Target, a bacterial flavodoxin-like domain-containing protein: MEKEQKVQVIFYSRTGKTKTVAKTISETLGCDMQEIKDLKDRSGIRGFISGMIDVRKKPITAISPKVVVLKDYDLLFIGSPIWGMKFAPAITTFLNSTNFKGKKIVFFVTTSAHMKKTVFDEYSELIYTKGGEVIGNFFIKTIWKDSNEIKEEAKKILAENLDKWIQRLKKK

Starting design, a 63-residue minibinder: DDDDEELKEALIKEFARRLKEASGGGDDSEKEAVAKIMKIAEELEKEFGLPFLKSVALDFLIN

A model of the two together, with the target as the first chain:
Amino acid sequence: MEKEQKVQVIFYSRTGKTKTVAKTISETLGCDMQEIKDLKDRSGIRGFISGMIDVRKKPITAISPKVVVLKDYDLLFIGSPIWGMKFAPAITTFLNSTNFKGKKIVFFVTTSAHMKKTVFDEYSELIYTKGGEVIGNFFIKTIWKDSNEIKEEAKKILAENLDKWIQRLKKK
Amino acid sequence: DDDDEELKEALIKEFARRLKEASGGGDDSEKEAVAKIMKIAEELEKEFGLPFLKSVALDFLIN
Repeated sequence: MEKEQKVQVIFYSRTGKTKTVAKTISETLGCDMQEIKDLKDRSGIRGFISGMIDVRKKPITAISPKVVVLKDYDLLFIGSPIWGMKFAPAITTFLNSTNFKGKKIVFFVTTSAHMKKTVFDEYSELIYTKGGEVIGNFFIKTIWKDSNEIKEEAKKILAENLDKWIQRLKKK
Repeated sequence: DDDDEELKEALIKEFARRLKEASGGGDDSEKEAVAKIMKIAEELEKEFGLPFLKSVALDFLIN
């Protein structure tokens, strides 16, 4: 039964905020969840500096797992925090190393403040070059919000958009 | 706005440089690190008149 799910959530999270959104998607849809770990230490001032620089210069990092098996899934929710208007290096590394042929993607991100939706454009093009298609995206501003508020906002976004995304999944 | 990107890149580089100087190679507590990051972000925003770096700092600290 569970092995026949066509949806998977794949995400990186440093502080747990993106993980809260990922868990909400997984619980709402009853679908599998895979966390991507960044093997580089991102803690402290040194981790802050490295994260801020890495997203801008060459967003390649060591990740675990190195390979995520996608064959059983048609729709992928892929999630990242936003660091300096970029996806985290762990997710950028995952995207660059993965074949998305035949896959439809919804991106989700957590951010502290306002961001322009054009942030998604470069990652949507990357998905396209890897054989996939981005059919949706959303963000949640997490500043001054607890886990319950983040969860409720994610549920609302899913309720408002999921039918539309499922329709896009069924056709091109 | 897209036309601000070169300014933002320059500010991020200067932010990193000042943080490296302020860390001094010592280990800060998490609270001390947050305080240094926010203080330097505020100083640079006042100096350059571009309210951007606090948002960058909060992104990393919160998410």

The site has a helical part, where the target presents the nonpolar side chains Ile45, Phe48, Ile49, Met52 and Ile53 among charged ones such as Arg46 and Arg56. Beside it lie loops and strands bearing Arg14, Thr15, Trp83, Thr110 to Ser112 and Thr142. The binder's three helices meet the helical part, and its C-terminal end reaches the loops and strands. All structures and binding outcomes here are computed rather than measured.

## Step 1: F52W

Assume F52W is introduced into the binder. Is binding predicted to drop?

No, it is predicted to rise. In the binder's third helix, Phe52 only grazes the target's Arg56, whereas Trp52 lies against Met52, Ile53 and Arg56. The broader indole ring probably covers this partly nonpolar surface better. The binder's first helix also gains contacts, including a salt bridge from Lys8 to the target's Asp54. F52W is carried forward.

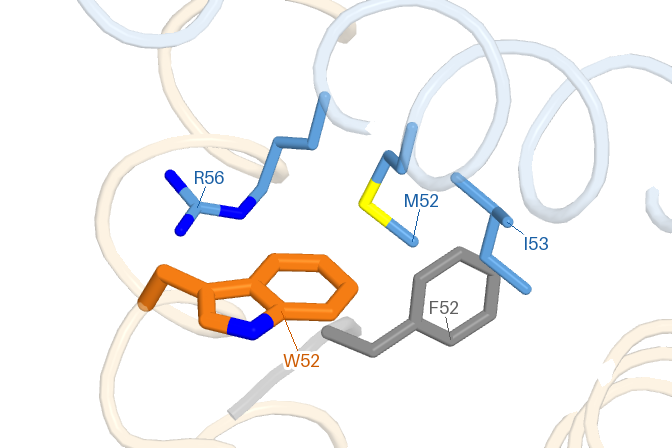
F52W with the target's Met52, Ile53 and Arg56, the old binder laid onto the new pose; in the close-ups the old side chain is gray, the new one orange and target residues blue. Only one of the repeated predictions is pictured each time, with dashes for its possible hydrogen bonds; a bond that most other predictions lack is treated as absent in the text.

## Step 2: V34I

Does V34I reduce the predicted affinity for the target?

No, it leaves it about as it is. Valine and isoleucine at this position in the second helix both touch the target's Trp144, and the extra carbon finds no new partner. Val34 stays.

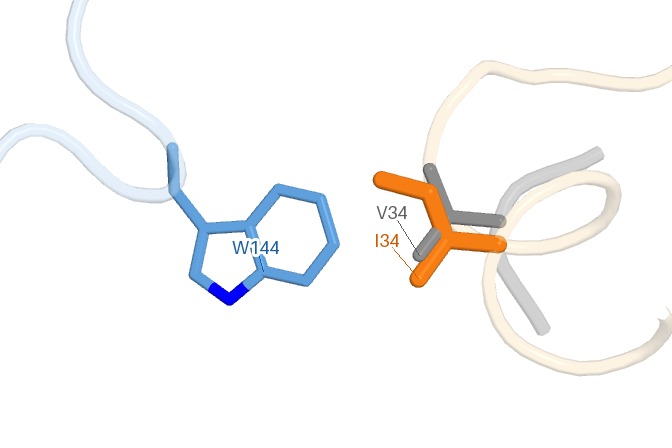
V34I beside the target's Trp144.

## Step 3: E9I

Relative to the best design so far, is the E9I variant predicted to bind more tightly or more loosely?

More loosely. Glu9, in the first helix, forms a salt bridge with the target's Arg46. With isoleucine the pose shifts, and position 9 meets the target's Lys57 instead. The binder's Asp4 loses its salt bridge to Lys57, while its Glu5 gains one to Arg56. The rearrangement may matter more than any single lost pairing. The edit is dropped.

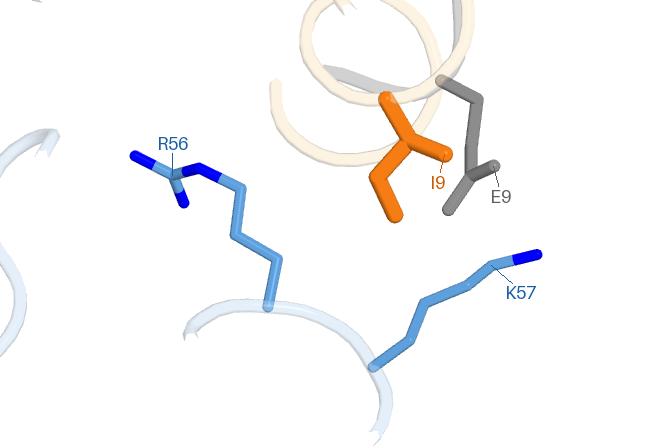
E9I with the target's Arg56 and Lys57, the old binder laid onto the new pose.

## Step 4: F60V

What is F60V expected to do to binding?

It is predicted to enhance it. Phe60, in the third helix, touches the target's Arg14, Phe48, Gly51, Met52 and Trp83. Valine keeps all of these but Gly51, along with the backbone hydrogen bond to Arg14, and the binder's Leu11 now reaches the target's Ile53. A compact branched side chain may fit this hollow more comfortably than a ring. F60V joins F52W.

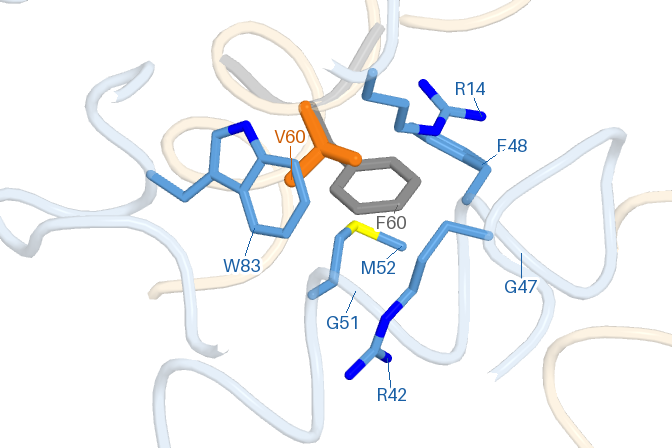
F60V among the target's Arg14, Phe48, Gly51, Met52 and Trp83.

## Step 5: A57G

Consider A57G. Is it predicted to raise, lower or preserve binding?

To lower it sharply. Ala57, in the third helix, rests against the target's Phe48 and Met52. With glycine, no reliable bound arrangement emerges. Removing the methyl group probably leaves a gap, and glycine's flexibility may loosen the helix. Ala57 stays.

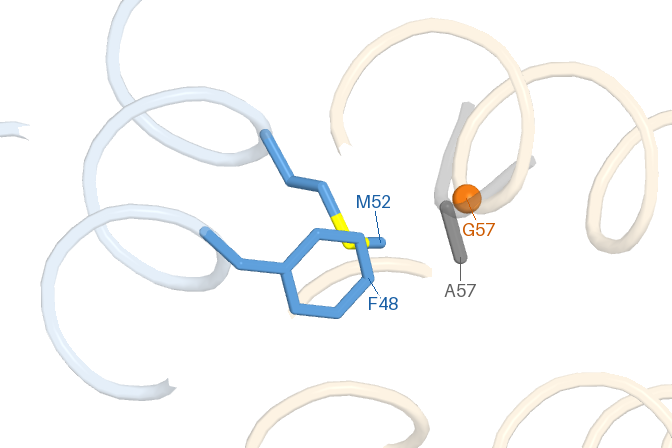
A57G next to the target's Phe48 and Met52.

## Step 6: E9K

Could E9K boost binding to the target?

No, predicted binding stays about level. Lysine gives up the salt bridge to the target's Arg46 and finds no lasting partner. That bridge therefore seems dispensable, and its loss alone is unlikely to explain step 3. Glu9 stays.

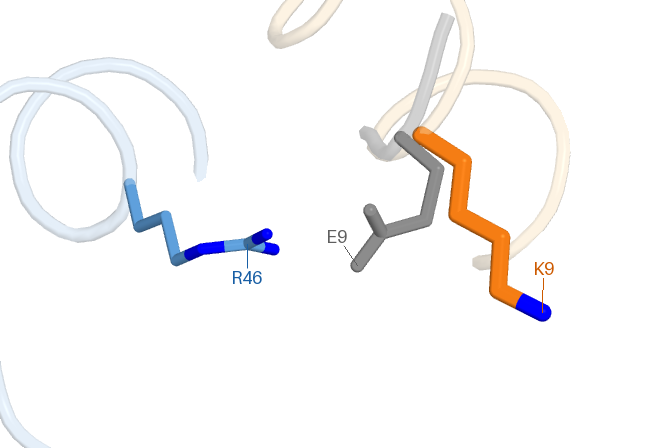
E9K near the target's Arg46.

## Step 7: V60P

Assume V60P is introduced. Is binding predicted to drop?

Yes, steeply. Val60 sits among the target's Phe48, Met52 and Trp83 and hydrogen-bonds to Arg14 through its backbone, but the proline variant cannot be placed on the target with confidence. Proline lacks an amide hydrogen and restricts the backbone, so it probably distorts this end of the helix. Val60 stays.

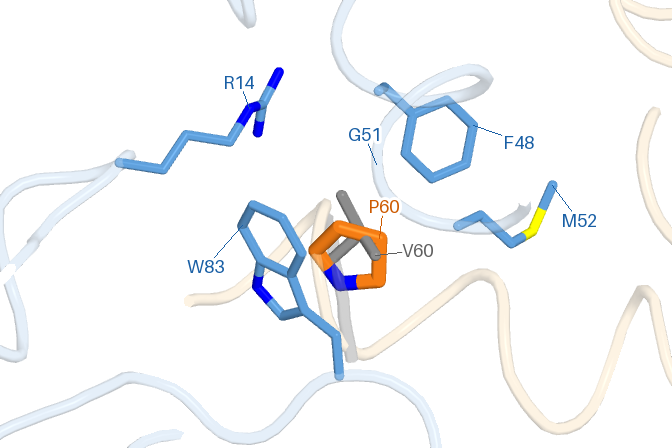
V60P with the target's Arg14, Phe48, Met52 and Trp83.

## Step 8: K8P

Does K8P reduce the predicted affinity?

Yes, it does. Lys8, in the first helix, lies along the target's Ile49, Ser50 and Ile53 and pairs with Asp54, though it is also near the like-charged Lys40. Proline keeps only Ile53, and the binder's Leu7 and Leu11 lose touch with that residue. Shorter reach and a disturbed helix may both contribute. The edit is dropped.

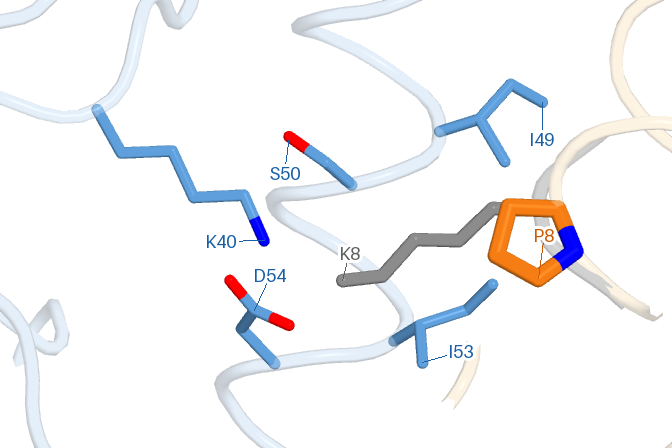
K8P with the target's Lys40, Ile49, Ser50, Ile53 and Asp54.

## Step 9: D1Q

Is the D1Q variant predicted to be a tighter or a looser binder than the best design so far?

Neither; the two are about equal. Asp1, at the binder's N-terminal tip, only brushes the target's Lys58, and glutamine makes no stable contact. The position seems too peripheral to matter, and Asp1 stays.

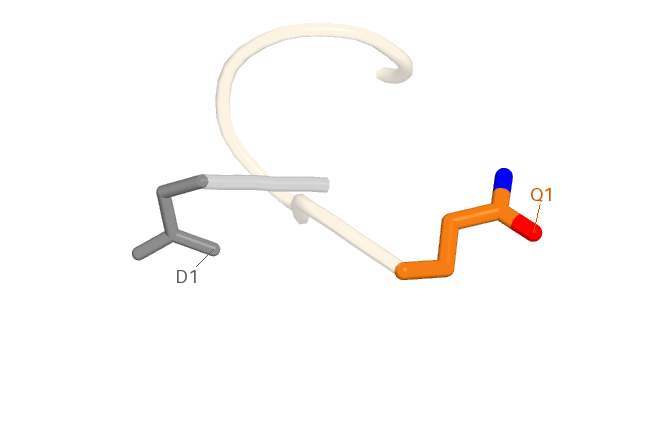
D1Q with the old binder laid onto the new pose, and no target residue close enough to be drawn.

## Step 10: E9R

What is E9R expected to do to binding?

It leaves predicted binding essentially unchanged. Like lysine, arginine loses the salt bridge to the target's Arg46 without replacing it. Position 9 appears to accept a long side chain of either charge, perhaps because these suit a helix and can face water more readily than isoleucine. Glu9 stays.

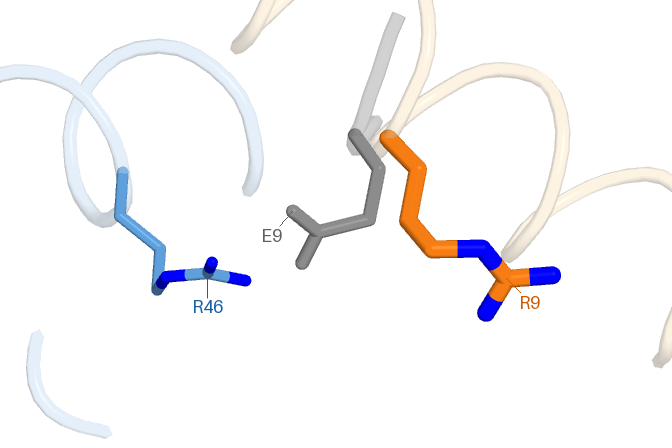
E9R near the target's Arg46.

## Step 11: A57L

Consider A57L. Is it predicted to raise, lower or preserve binding?

To lower it. Leucine touches the target's Phe48 and Met52, as alanine does. Around it, the binder's Leu19 gains the target's Ile45, but Ile37 loses Phe48, Leu11 loses Ile53 and Lys8 loses Ser50. The extra bulk may prop the surfaces apart. With step 5, this suggests a space sized for a methyl group, and Ala57 stays.

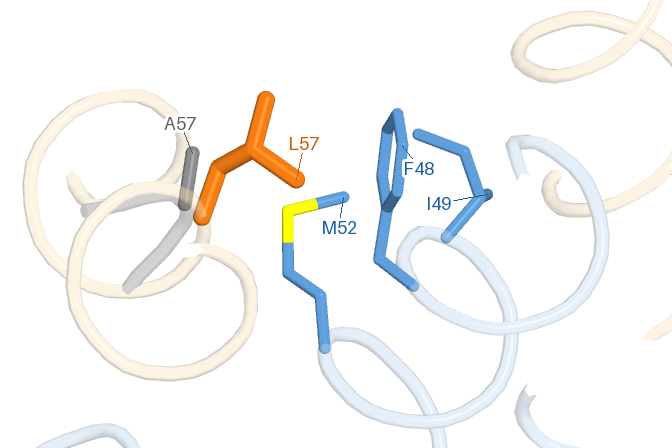
A57L with the target's Phe48, Ile49 and Met52.

## Step 12: N63H

Could N63H boost binding?

No, it is predicted to weaken it greatly. The binder's C-terminal Asn63 hydrogen-bonds to the target's Thr15, Thr110, Thr142 and the backbone of Thr111. Histidine keeps most of these and adds a bond to the backbone of Ser112, but loses the one to Thr110. Next door, the binder's Ile62 loses its backbone bond to the target's Lys17 and its contact with Ser112. The ring probably fits this polar pocket less well than the small amide. Asn63 stays.

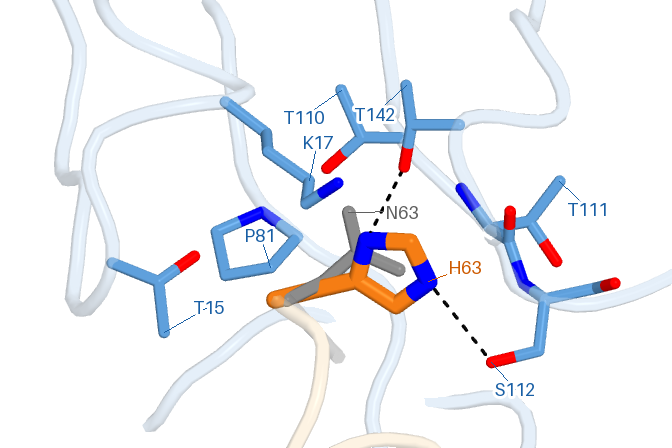
N63H among the target's Thr15, Lys17, Thr110, Thr111, Ser112 and Thr142.

## Step 13: D59N

Assume D59N is introduced. Is binding predicted to drop?

Yes, and by a lot. Both residues, in the third helix, touch the target's Ile82 and Trp83 and hydrogen-bond to Ser112 and the backbone of Gly84. The only visible loss is the bond from the binder's Asn63 to the target's Thr111 backbone, so the contacts hardly explain so large an effect. The negative charge may be what counts, since a carboxylate accepts hydrogen bonds more strongly than an amide. Asp59 stays.

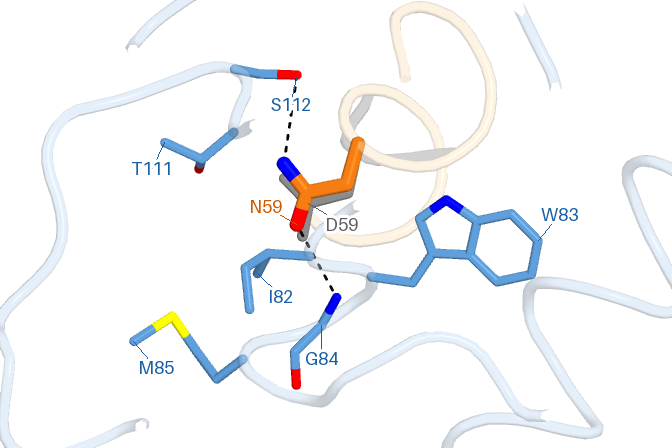
D59N with the target's Ile82, Trp83, Gly84, Thr111 and Ser112.

## Step 14: V60A

Does V60A reduce the predicted affinity?

Yes, greatly. Alanine keeps the backbone bond to the target's Arg14 and still touches Phe48 and Trp83, but no longer packs with Arg14 or Met52. A new contact between the binder's Leu61 and Phe48 does not compensate. Alanine probably underfills a hollow that phenylalanine may crowd. Val60 stays.

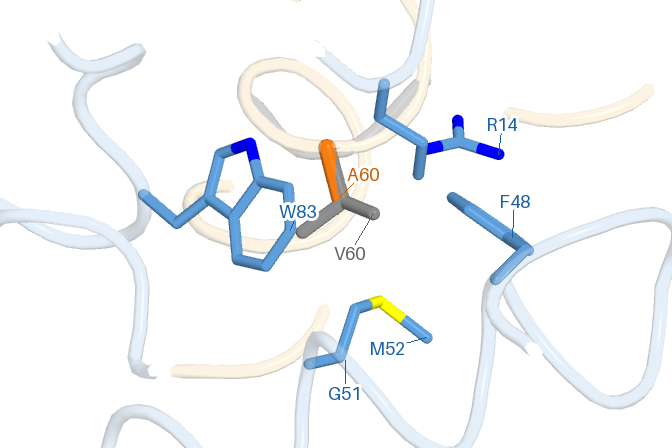
V60A with the target's Arg14, Phe48, Met52 and Trp83.

## Step 15: A41V

Relative to the best design so far, is the A41V variant predicted to bind more tightly or more loosely?

More tightly. Ala41, in the second helix, has no consistent contact with the target, whereas valine reaches its Phe48. The binder's Leu61 also meets Phe48, and Leu19 meets Ile45. The added methyl groups probably help enclose the aromatic ring. A41V is carried forward with F52W + F60V.

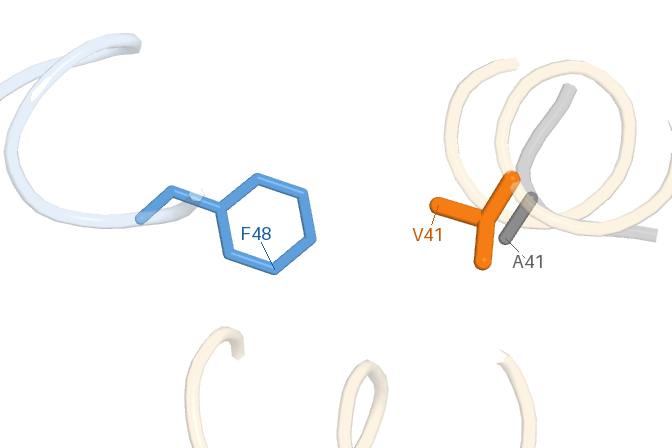
A41V beside the target's Phe48.

## Step 16: I12H

What is I12H expected to do to binding?

It leaves predicted binding about the same. Ile12, in the first helix, touches the target's Arg46 and Ile49, and histidine keeps both and adds Ile45. This border between charged and nonpolar surface seems to tolerate either side chain, and the added contact brings no clear benefit. Ile12 stays.

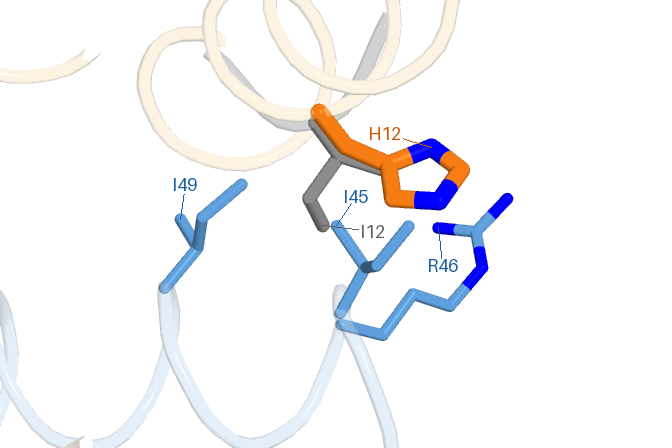
I12H with the target's Ile45, Arg46 and Ile49.

## Step 17: K8Q

Consider K8Q. Is it predicted to raise, lower or preserve binding?

To preserve it, roughly. Like lysine, glutamine lies along the target's Ser50 and Ile53. It trades the salt bridge to Asp54 for a hydrogen bond and removes the positive charge near Lys40, changes that may offset each other. Set beside K8P, this suggests that reach and an intact helix matter more here than charge. Lys8 stays.

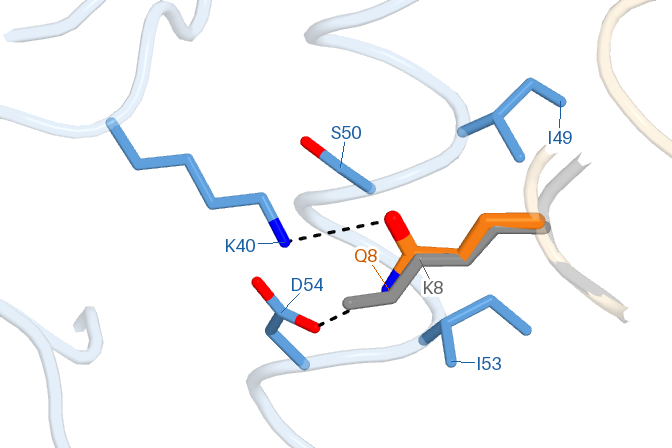
K8Q with the target's Lys40, Ser50, Ile53 and Asp54.

## The resulting design

The best design overall carries A41V + F52W + F60V. It is predicted to bind far better than the starting design, with a confidently modelled interface.

Final sequence: DDDDEELKEALIKEFARRLKEASGGGDDSEKEAVAKIMKIVEELEKEFGLPWLKSVALDVLIN

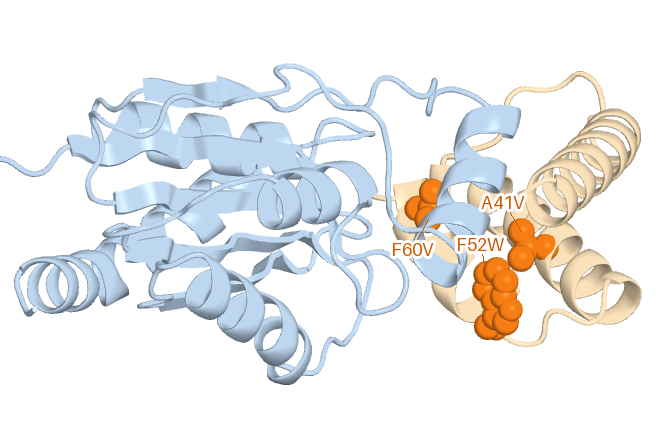
The whole final complex, with the target pale blue, the binder pale orange and the side chains that differ from the start as orange spheres.

## What this target wants

The predictions favor well-sized nonpolar side chains around the target's Phe48, Met52 and Ile53. On the binder, that means a broad tryptophan at 52, valine at 41, alanine at 57 and valine at 60. Fit counts for more than bulk: position 57 fares worse with either glycine or leucine, and position 60 with either alanine or phenylalanine.

They also favor precise polar chemistry at the binder's C-terminal end, with Asp59 facing the target's Gly84 and Ser112, and Asn63 among Thr15, Thr110, Thr111 and Thr142. Even aspartate to asparagine is predicted to be very costly.

There is more freedom at binder positions 1, 12 and 34, while 8 accepts lysine or glutamine and 9 accepts either charge. The predictions argue against isoleucine at 9, histidine at 63, and proline or glycine where the helices meet the target.